Scientist: Which surface does this minibinder cover on its target, a bacterial Dam-replacing domain protein?

The target sequence is: MDCGWILDIMNCVEKLENKEFSLEEIYTFENFLSKKHPENKHIKDKIRQQLQILRDKGYLEFINRGFYKIK

The 89-residue starting binder is: SFNYFKIYEEVLELADKLQVDEATKEKVMDLLIELGIIIRRYGRPVRIEVKSDGNKVTLKVELEGKGKILKITLTITKKDAKLEISEEN

Structure prediction before any mutation:
Amino acid sequence: MDCGWILDIMNCVEKLENKEFSLEEIYTFENFLSKKHPENKHIKDKIRQQLQILRDKGYLEFINRGFYKIK
Amino acid sequence: SFNYFKIYEEVLELADKLQVDEATKEKVMDLLIELGIIIRRYGRPVRIEVKSDGNKVTLKVELEGKGKILKITLTITKKDAKLEISEEN
């Protein structure tokens, strides 16, 4: 588990300040995440991977194609 | 919005200095996720404190909401981690 990435995604999700959000909304943090993780060339793919981990751990659920809800 | 994630980073760094194994580190992350859920549901943090004494790391959070104080303690040792919750009367 990459705890630094998970914390960064949790932080970004909380900054949206909505219980429901879209993949496009979380993608607005791409530049912030790229600067914090400069060796990752596939930030959007990593975002999707971390959202799956957060679902598996009960932090959020998938509503629909690219739509999420914080539990 | 309140940003407690720098505190979480400090807790994980201190846990690494204790040389916790990967299973304990995963448990710590699971408990930090649970704490984040509790913070969001109960109110605002009024006190956050991190301590380390070389044998353990302690994160204490006090939340004010619903007319009461919720006290939460995460304790990390080399071999275990646990989250304890109490209400102040």
């Amino acid at each position: 588990m990459d705890c630094g990435w998970i914390l960064d995604i949790m932080n970004c999700v909380e900054k949206l300040e909505n219980k429901e959000f879209s993949l496009e909304e979380i993608y607005t943090f791409e530049n912030f995440l790229s600067k914090k993780h400069p060796e990752n060339k596939h930030i959007k793919d990593k975002i999707r991977q971390q959202l799956q981990i957060l679902r598996d751990k009960g932090y959020l659920e998938f509503i629909n194609r690219g739509f999420y809800k914080i539990k | 919005s309140f940003n407690y994630f720098k505190i979480y980073e400090e807790v994980l760094e201190l846990a690494d200095k204790l040389q916790v194994d990967e299973a304990t580190k995963e448990k710590v992350m699971d408990l930090l996720i649970e704490l984040g859920i509790i913070i969001r549901r109960y109110g605002r943090p009024v006190r956050i404190e991190v301590k380390s004494d070389g044998n353990k790391v302690t994160l204490k959070v006090e939340l004010e909401g619903k007319g009461k104080i919720l006290k939460i303690t995460l304790t990390i040792t080399k071999k275990d981690a646990k989250l304890e919750i109490s209400e102040e009367n």

Colleague: It covers a mostly helical patch, where target C3, L7, M10 and Y59 offer hydrophobic surface beside charged D8, E14 and K57. The binder's first two helices lie against it. Every structure and outcome here is computed, and none is measured.

Scientist: What happens with the binder mutations N3->L and I33->Y?

Colleague: N3 grazes target N11 and K15, while I33, in the second helix, sits against target M10, K57 and Y59. This design is a far poorer predicted binder than the start and has no reliable placement. Tyrosine may be too bulky there, though the mutations are not separated.

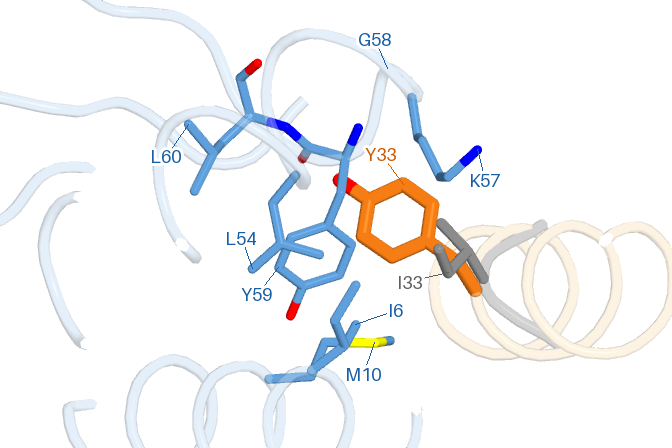
I33->Y is overlaid on the earlier pose near target M10, K57 and Y59, with the old side chain gray, the new orange and target residues blue. Here and below, any dashes link polar atoms that lie close in one sampled model; only those that persist from model to model count as bonds in the text.

Scientist: What about I7->Y and E9->Y, in the first helix?

Colleague: I7 has no stable target contact. E9 forms a salt bridge with target K36 but lies near the like-charged target D8. Predicted affinity increases greatly, making this the best design so far, and both mutations carry forward. Y9 rests on target L7 and hydrogen bonds to D8, while Y7 makes no lasting contact. Trading repulsion for a hydrogen bond plausibly helps, but Y7 could also contribute.

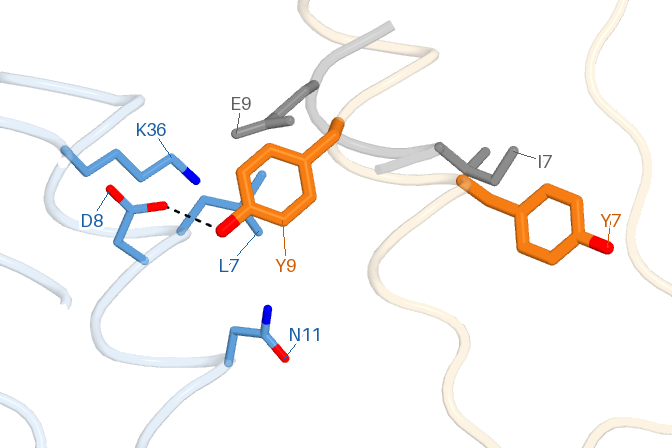
E9->Y and I7->Y are shown with target L7, D8 and K36.

Scientist: And E26->P?

Colleague: E26, in the second helix, only brushes target M1. Predicted affinity decreases. P26 has no steady contact, although binder K25 now meets target M1 and binder D30 leans on target K57. Proline lacks a backbone amide hydrogen and may disturb the helix.

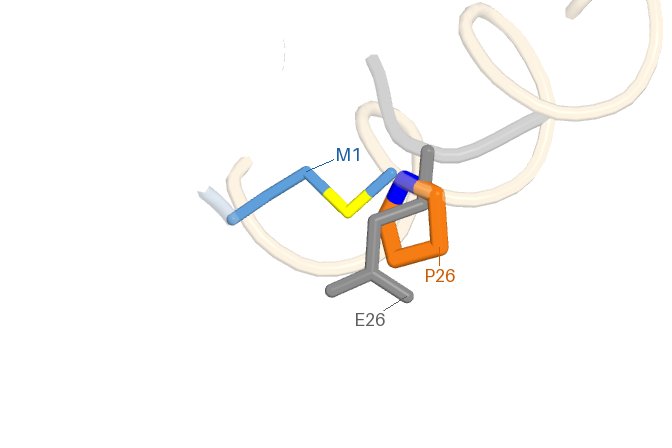
E26->P is shown with target M1.

Scientist: How about S1->L, N3->P and E26->Y?

Colleague: S1, in a loop, has no regular partner, while N3 grazes target N11 and E26 grazes target M1. The result is a poorer predicted binder. L1 just reaches target E14, and P3 and Y26 hold no contacts. Such marginal changes do not explain the decrease.

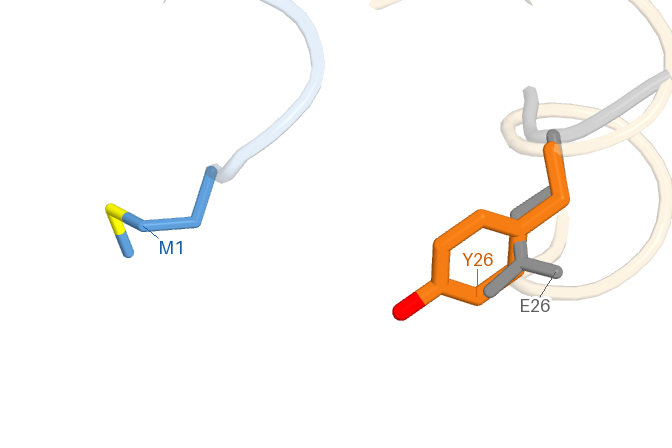
E26->Y is shown with target M1.

Scientist: What do S1->K, F5->S and Y8->W do?

Colleague: S1 is unengaged. In the first helix, F5 spans target L7, M10, N11 and E14, and Y8 touches target L7. Predicted affinity decreases sharply. S5 retains only target N11, W8 still meets target L7, and K1 skims target E14 and E17. Losing the phenyl ring's broad coverage is a likely cause, though it is not isolated.

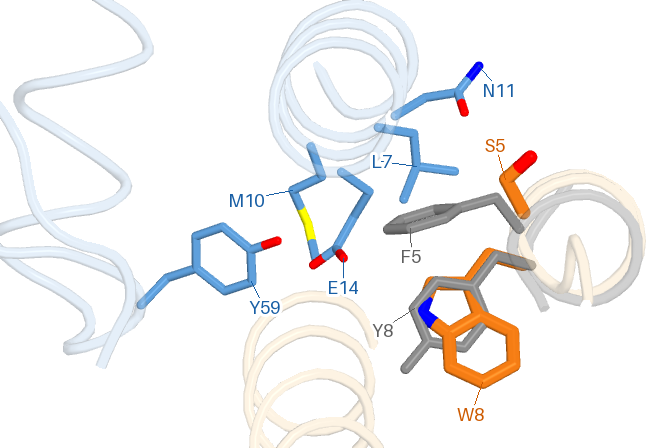
F5->S and Y8->W are shown with target L7, M10, N11 and E14.

Scientist: And E26->M, M29->F and R40->Y, along the second helix?

Colleague: E26 brushes target M1, and M29 lies against target M1, C3 and I6. R40 forms a salt bridge with target E14 and touches I70. This is a much poorer predicted binder, without a dependable bound arrangement. Crowding by the rigid phenylalanine or loss of the charge pair could be responsible.

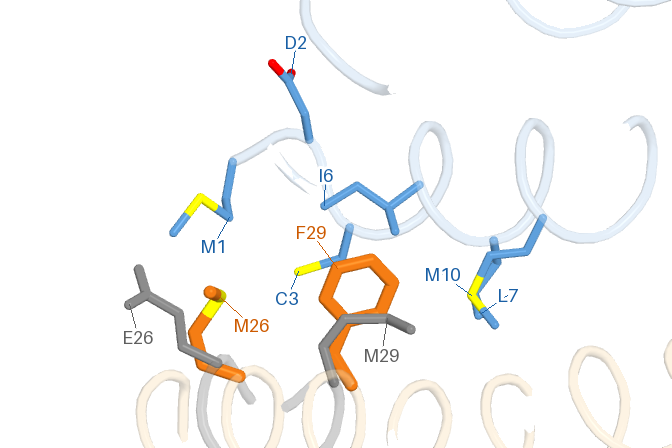
M29->F and E26->M are shown with target M1, C3 and I6.

Scientist: What about Y9->R?

Colleague: Y9 contacts target L7 and hydrogen bonds to D8. Predicted affinity decreases. R9 pairs with target D8 but approaches the positive target K36. Binder Y4 gains a hydrogen bond to target E14, while binder R40 loses its salt bridge there. With opposite target charges nearby, either charge at position 9 apparently meets some repulsion, which neutral tyrosine avoids.

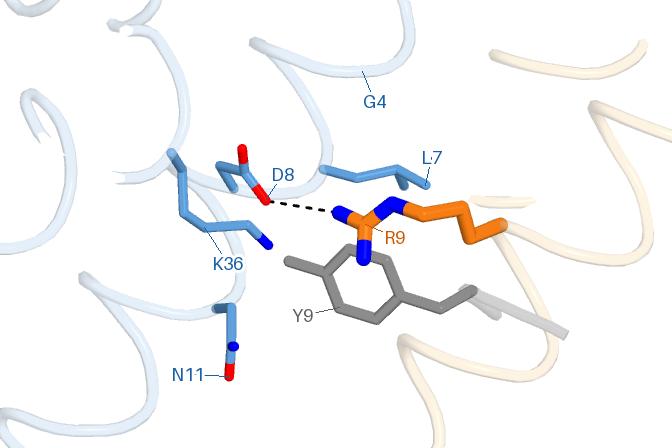
Y9->R is shown with target L7, D8 and K36.

Scientist: How do E26->K and I37->D fare?

Colleague: E26 lightly touches target M1, and I37, in the second helix, covers target G58 and Y59. Predicted affinity decreases greatly, and no trustworthy pose emerges. Burying aspartate against an aromatic surface is probably costly, though the charge reversal at position 26 may matter too.

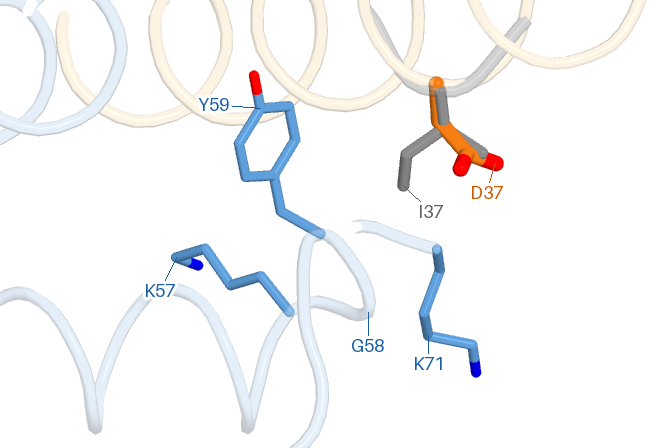
I37->D is overlaid on the earlier pose near target G58 and Y59.

Scientist: And S1->Y with L12->W?

Colleague: S1 has no stable contact, and L12, in the first helix, touches target C3. The design is a poorer predicted binder. Y1 reaches target E17, and W12 covers target C3 and L7, so the contacts alone do not account for the loss.

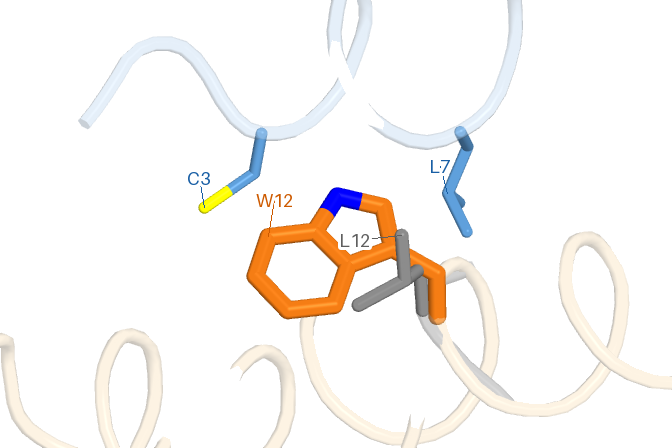
L12->W is shown with target C3 and L7.

Scientist: What comes of F5->W, L12->M and D30->E?

Colleague: F5 covers target L7, M10, N11 and E14, L12 meets target C3, and second-helix D30 forms a salt bridge with target K57. Predicted affinity decreases. W5 loses target L7, M12 picks it up, and E30 keeps the bridge. The larger ring may fit less well, but any of these mutations could contribute.

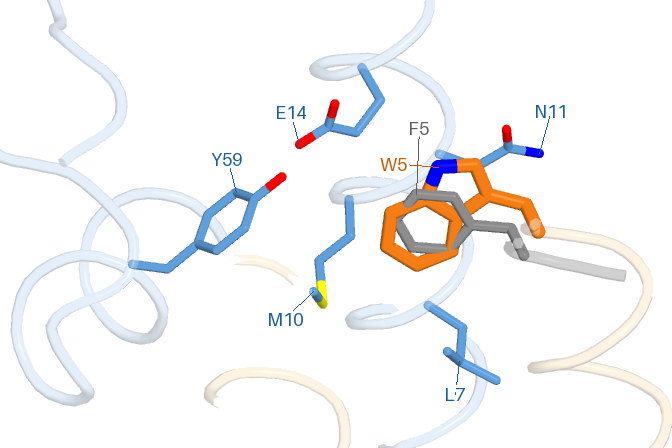
F5->W is shown with target L7, M10, N11 and E14.

Scientist: What about M29->I?

Colleague: M29 rests on target M1, C3 and I6. This is a better predicted binder and becomes the best design so far. I29 keeps target M1 and C3 and exchanges I6 for L7 and K57. Binder R40 gains a hydrogen bond to the target K71 backbone, while binder I37 leaves target Y59. The compact, branched side chain seems to suit this hydrophobic spot better than flexible methionine.

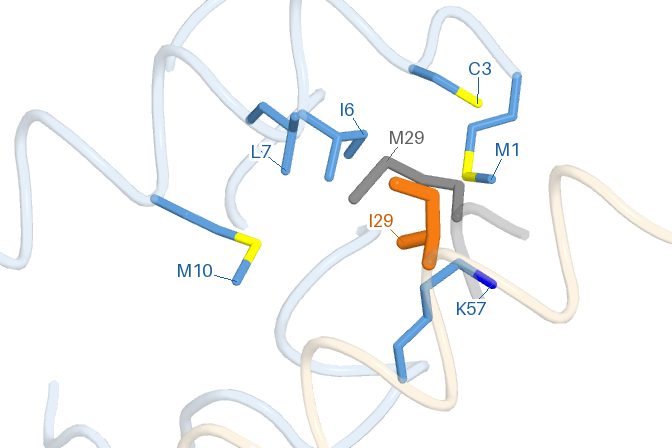
M29->I is shown with target M1, C3, I6, L7 and K57.

Scientist: And I29->L, G54->D and K60->E?

Colleague: I29 touches target M1, C3, L7 and K57, while binder G54, in a loop, and K60, in a strand, have no steady partners. Predicted affinity decreases. L29 returns to methionine's contacts, binder L12 loses target C3, and neither new acid engages the target. Branching close to the backbone may matter at position 29, although the other mutations could affect the fold.

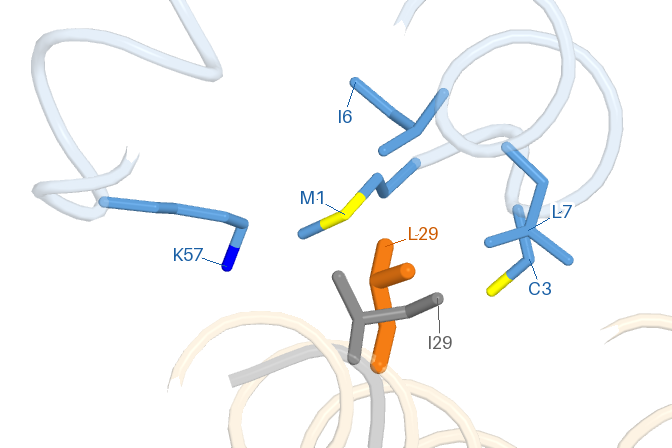
I29->L is shown with target M1, C3, I6, L7 and K57.

Scientist: How about F5->I and K25->L?

Colleague: F5 lies across target L7, M10, N11 and E14, and second-helix K25 touches target C3. The pair gives a poorer predicted binder. L25 keeps target C3, but I5 loses target L7. Binder Y4, I33 and I37 gain contacts, while I29 loses target L7 and K57 and R40 loses its backbone hydrogen bond. Removing the ring may shift how both helices sit.

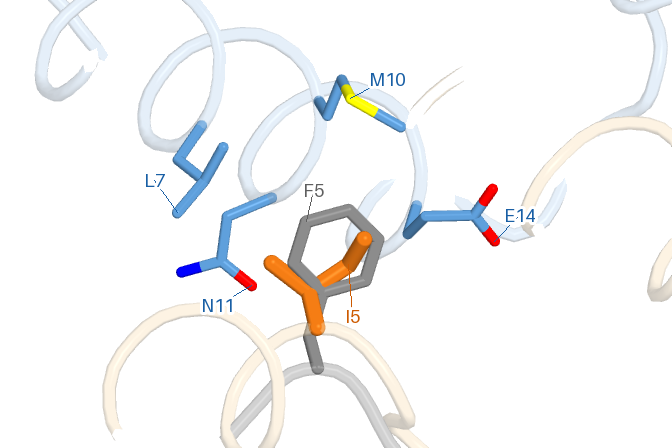
F5->I is shown with target L7, M10, N11 and E14.

Scientist: What happens with Y9->W and R40->T?

Colleague: Y9 now touches target L7, D8 and N11, hydrogen bonding to D8 and the backbone of L7 and D8. R40 engages target E14, I70 and K71. Predicted affinity decreases steeply. W9 lies on target G4, L7 and D8 without those hydrogen bonds, and T40 keeps only target I70. Binder L12 and I29 also lose contacts, though I37 gains some. The missing polar interactions at either mutated position are a plausible cause.

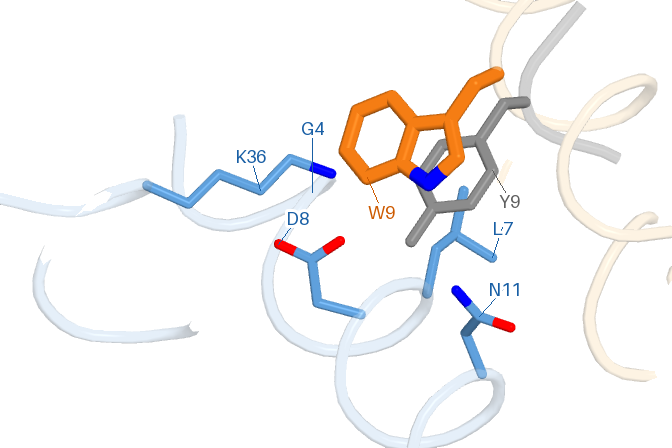
Y9->W is shown with target G4, L7, D8 and N11.

Scientist: And F2->G, E10->R and G36->S?

Colleague: These lie in the opening loop, first helix and second helix respectively, and none steadily contacts the target. Predicted affinity increases, so all three carry forward in the best design so far. S36 grazes target M10 and E14, while G2 and R10 remain unengaged. That faint contact leaves the gain largely unexplained.

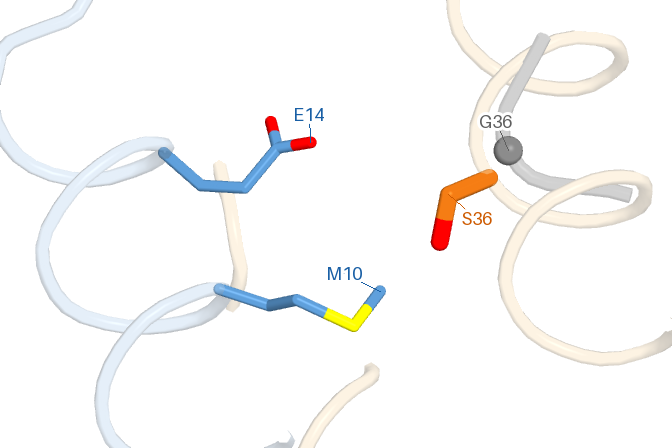
G36->S is shown with target M10 and E14.

Scientist: What about F5->R?

Colleague: Here F5 sits against target M10, N11 and E14. The design is a far poorer predicted binder. R5 hydrogen bonds to target N11 and forms a salt bridge with E14, but loses M10. Polar bonds apparently cannot replace the ring's hydrophobic fit.

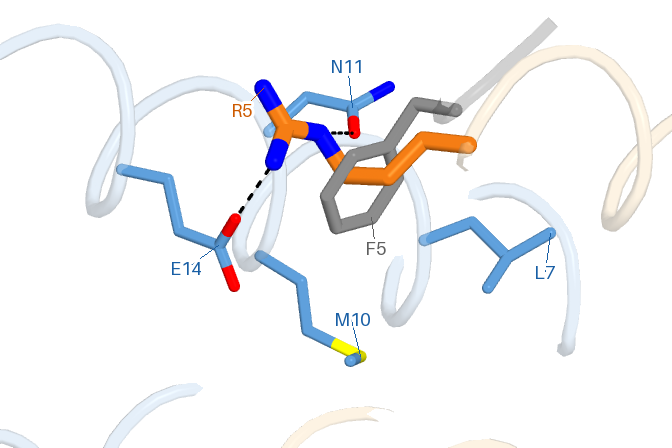
F5->R is shown with target M10, N11 and E14.

Scientist: Which design is best overall?

Colleague: The one carrying F2->G, I7->Y, E9->Y, E10->R, M29->I and G36->S. It is a far better predicted binder than the start, with a confidently modelled interface.

Its sequence is: SGNYFKYYYRVLELADKLQVDEATKEKVIDLLIELSIIIRRYGRPVRIEVKSDGNKVTLKVELEGKGKILKITLTITKKDAKLEISEEN

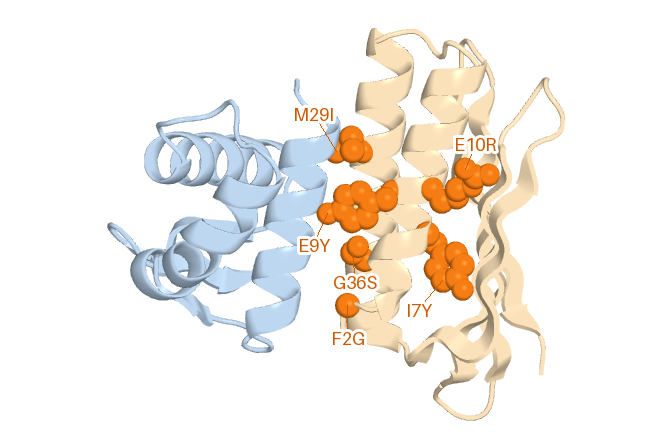
The final complex shows the target in pale blue and the binder in pale orange, with side chains that differ from the start as orange spheres.

Scientist: So what does this target want from a binder?

Colleague: On the first helix, the predictions favor phenylalanine at position 5 against target M10, N11 and E14, and a neutral, hydrogen-bonding tyrosine at 9 beside target D8. Binder Y8 and L12 cover target L7. On the second helix, they favor isoleucine at 29 against target M1, C3, L7 and K57, and retain I33 against target M10 and Y59. Around that hydrophobic core, binder E26 and D30 pair with target K57, and binder R40 with target E14.

The predictions argue most directly against arginine at 5 or 9 and proline at 26. From combined mutations, they also caution against larger aromatics at 12, 29 or 33, aspartate at 37, and giving up the arginine at 40.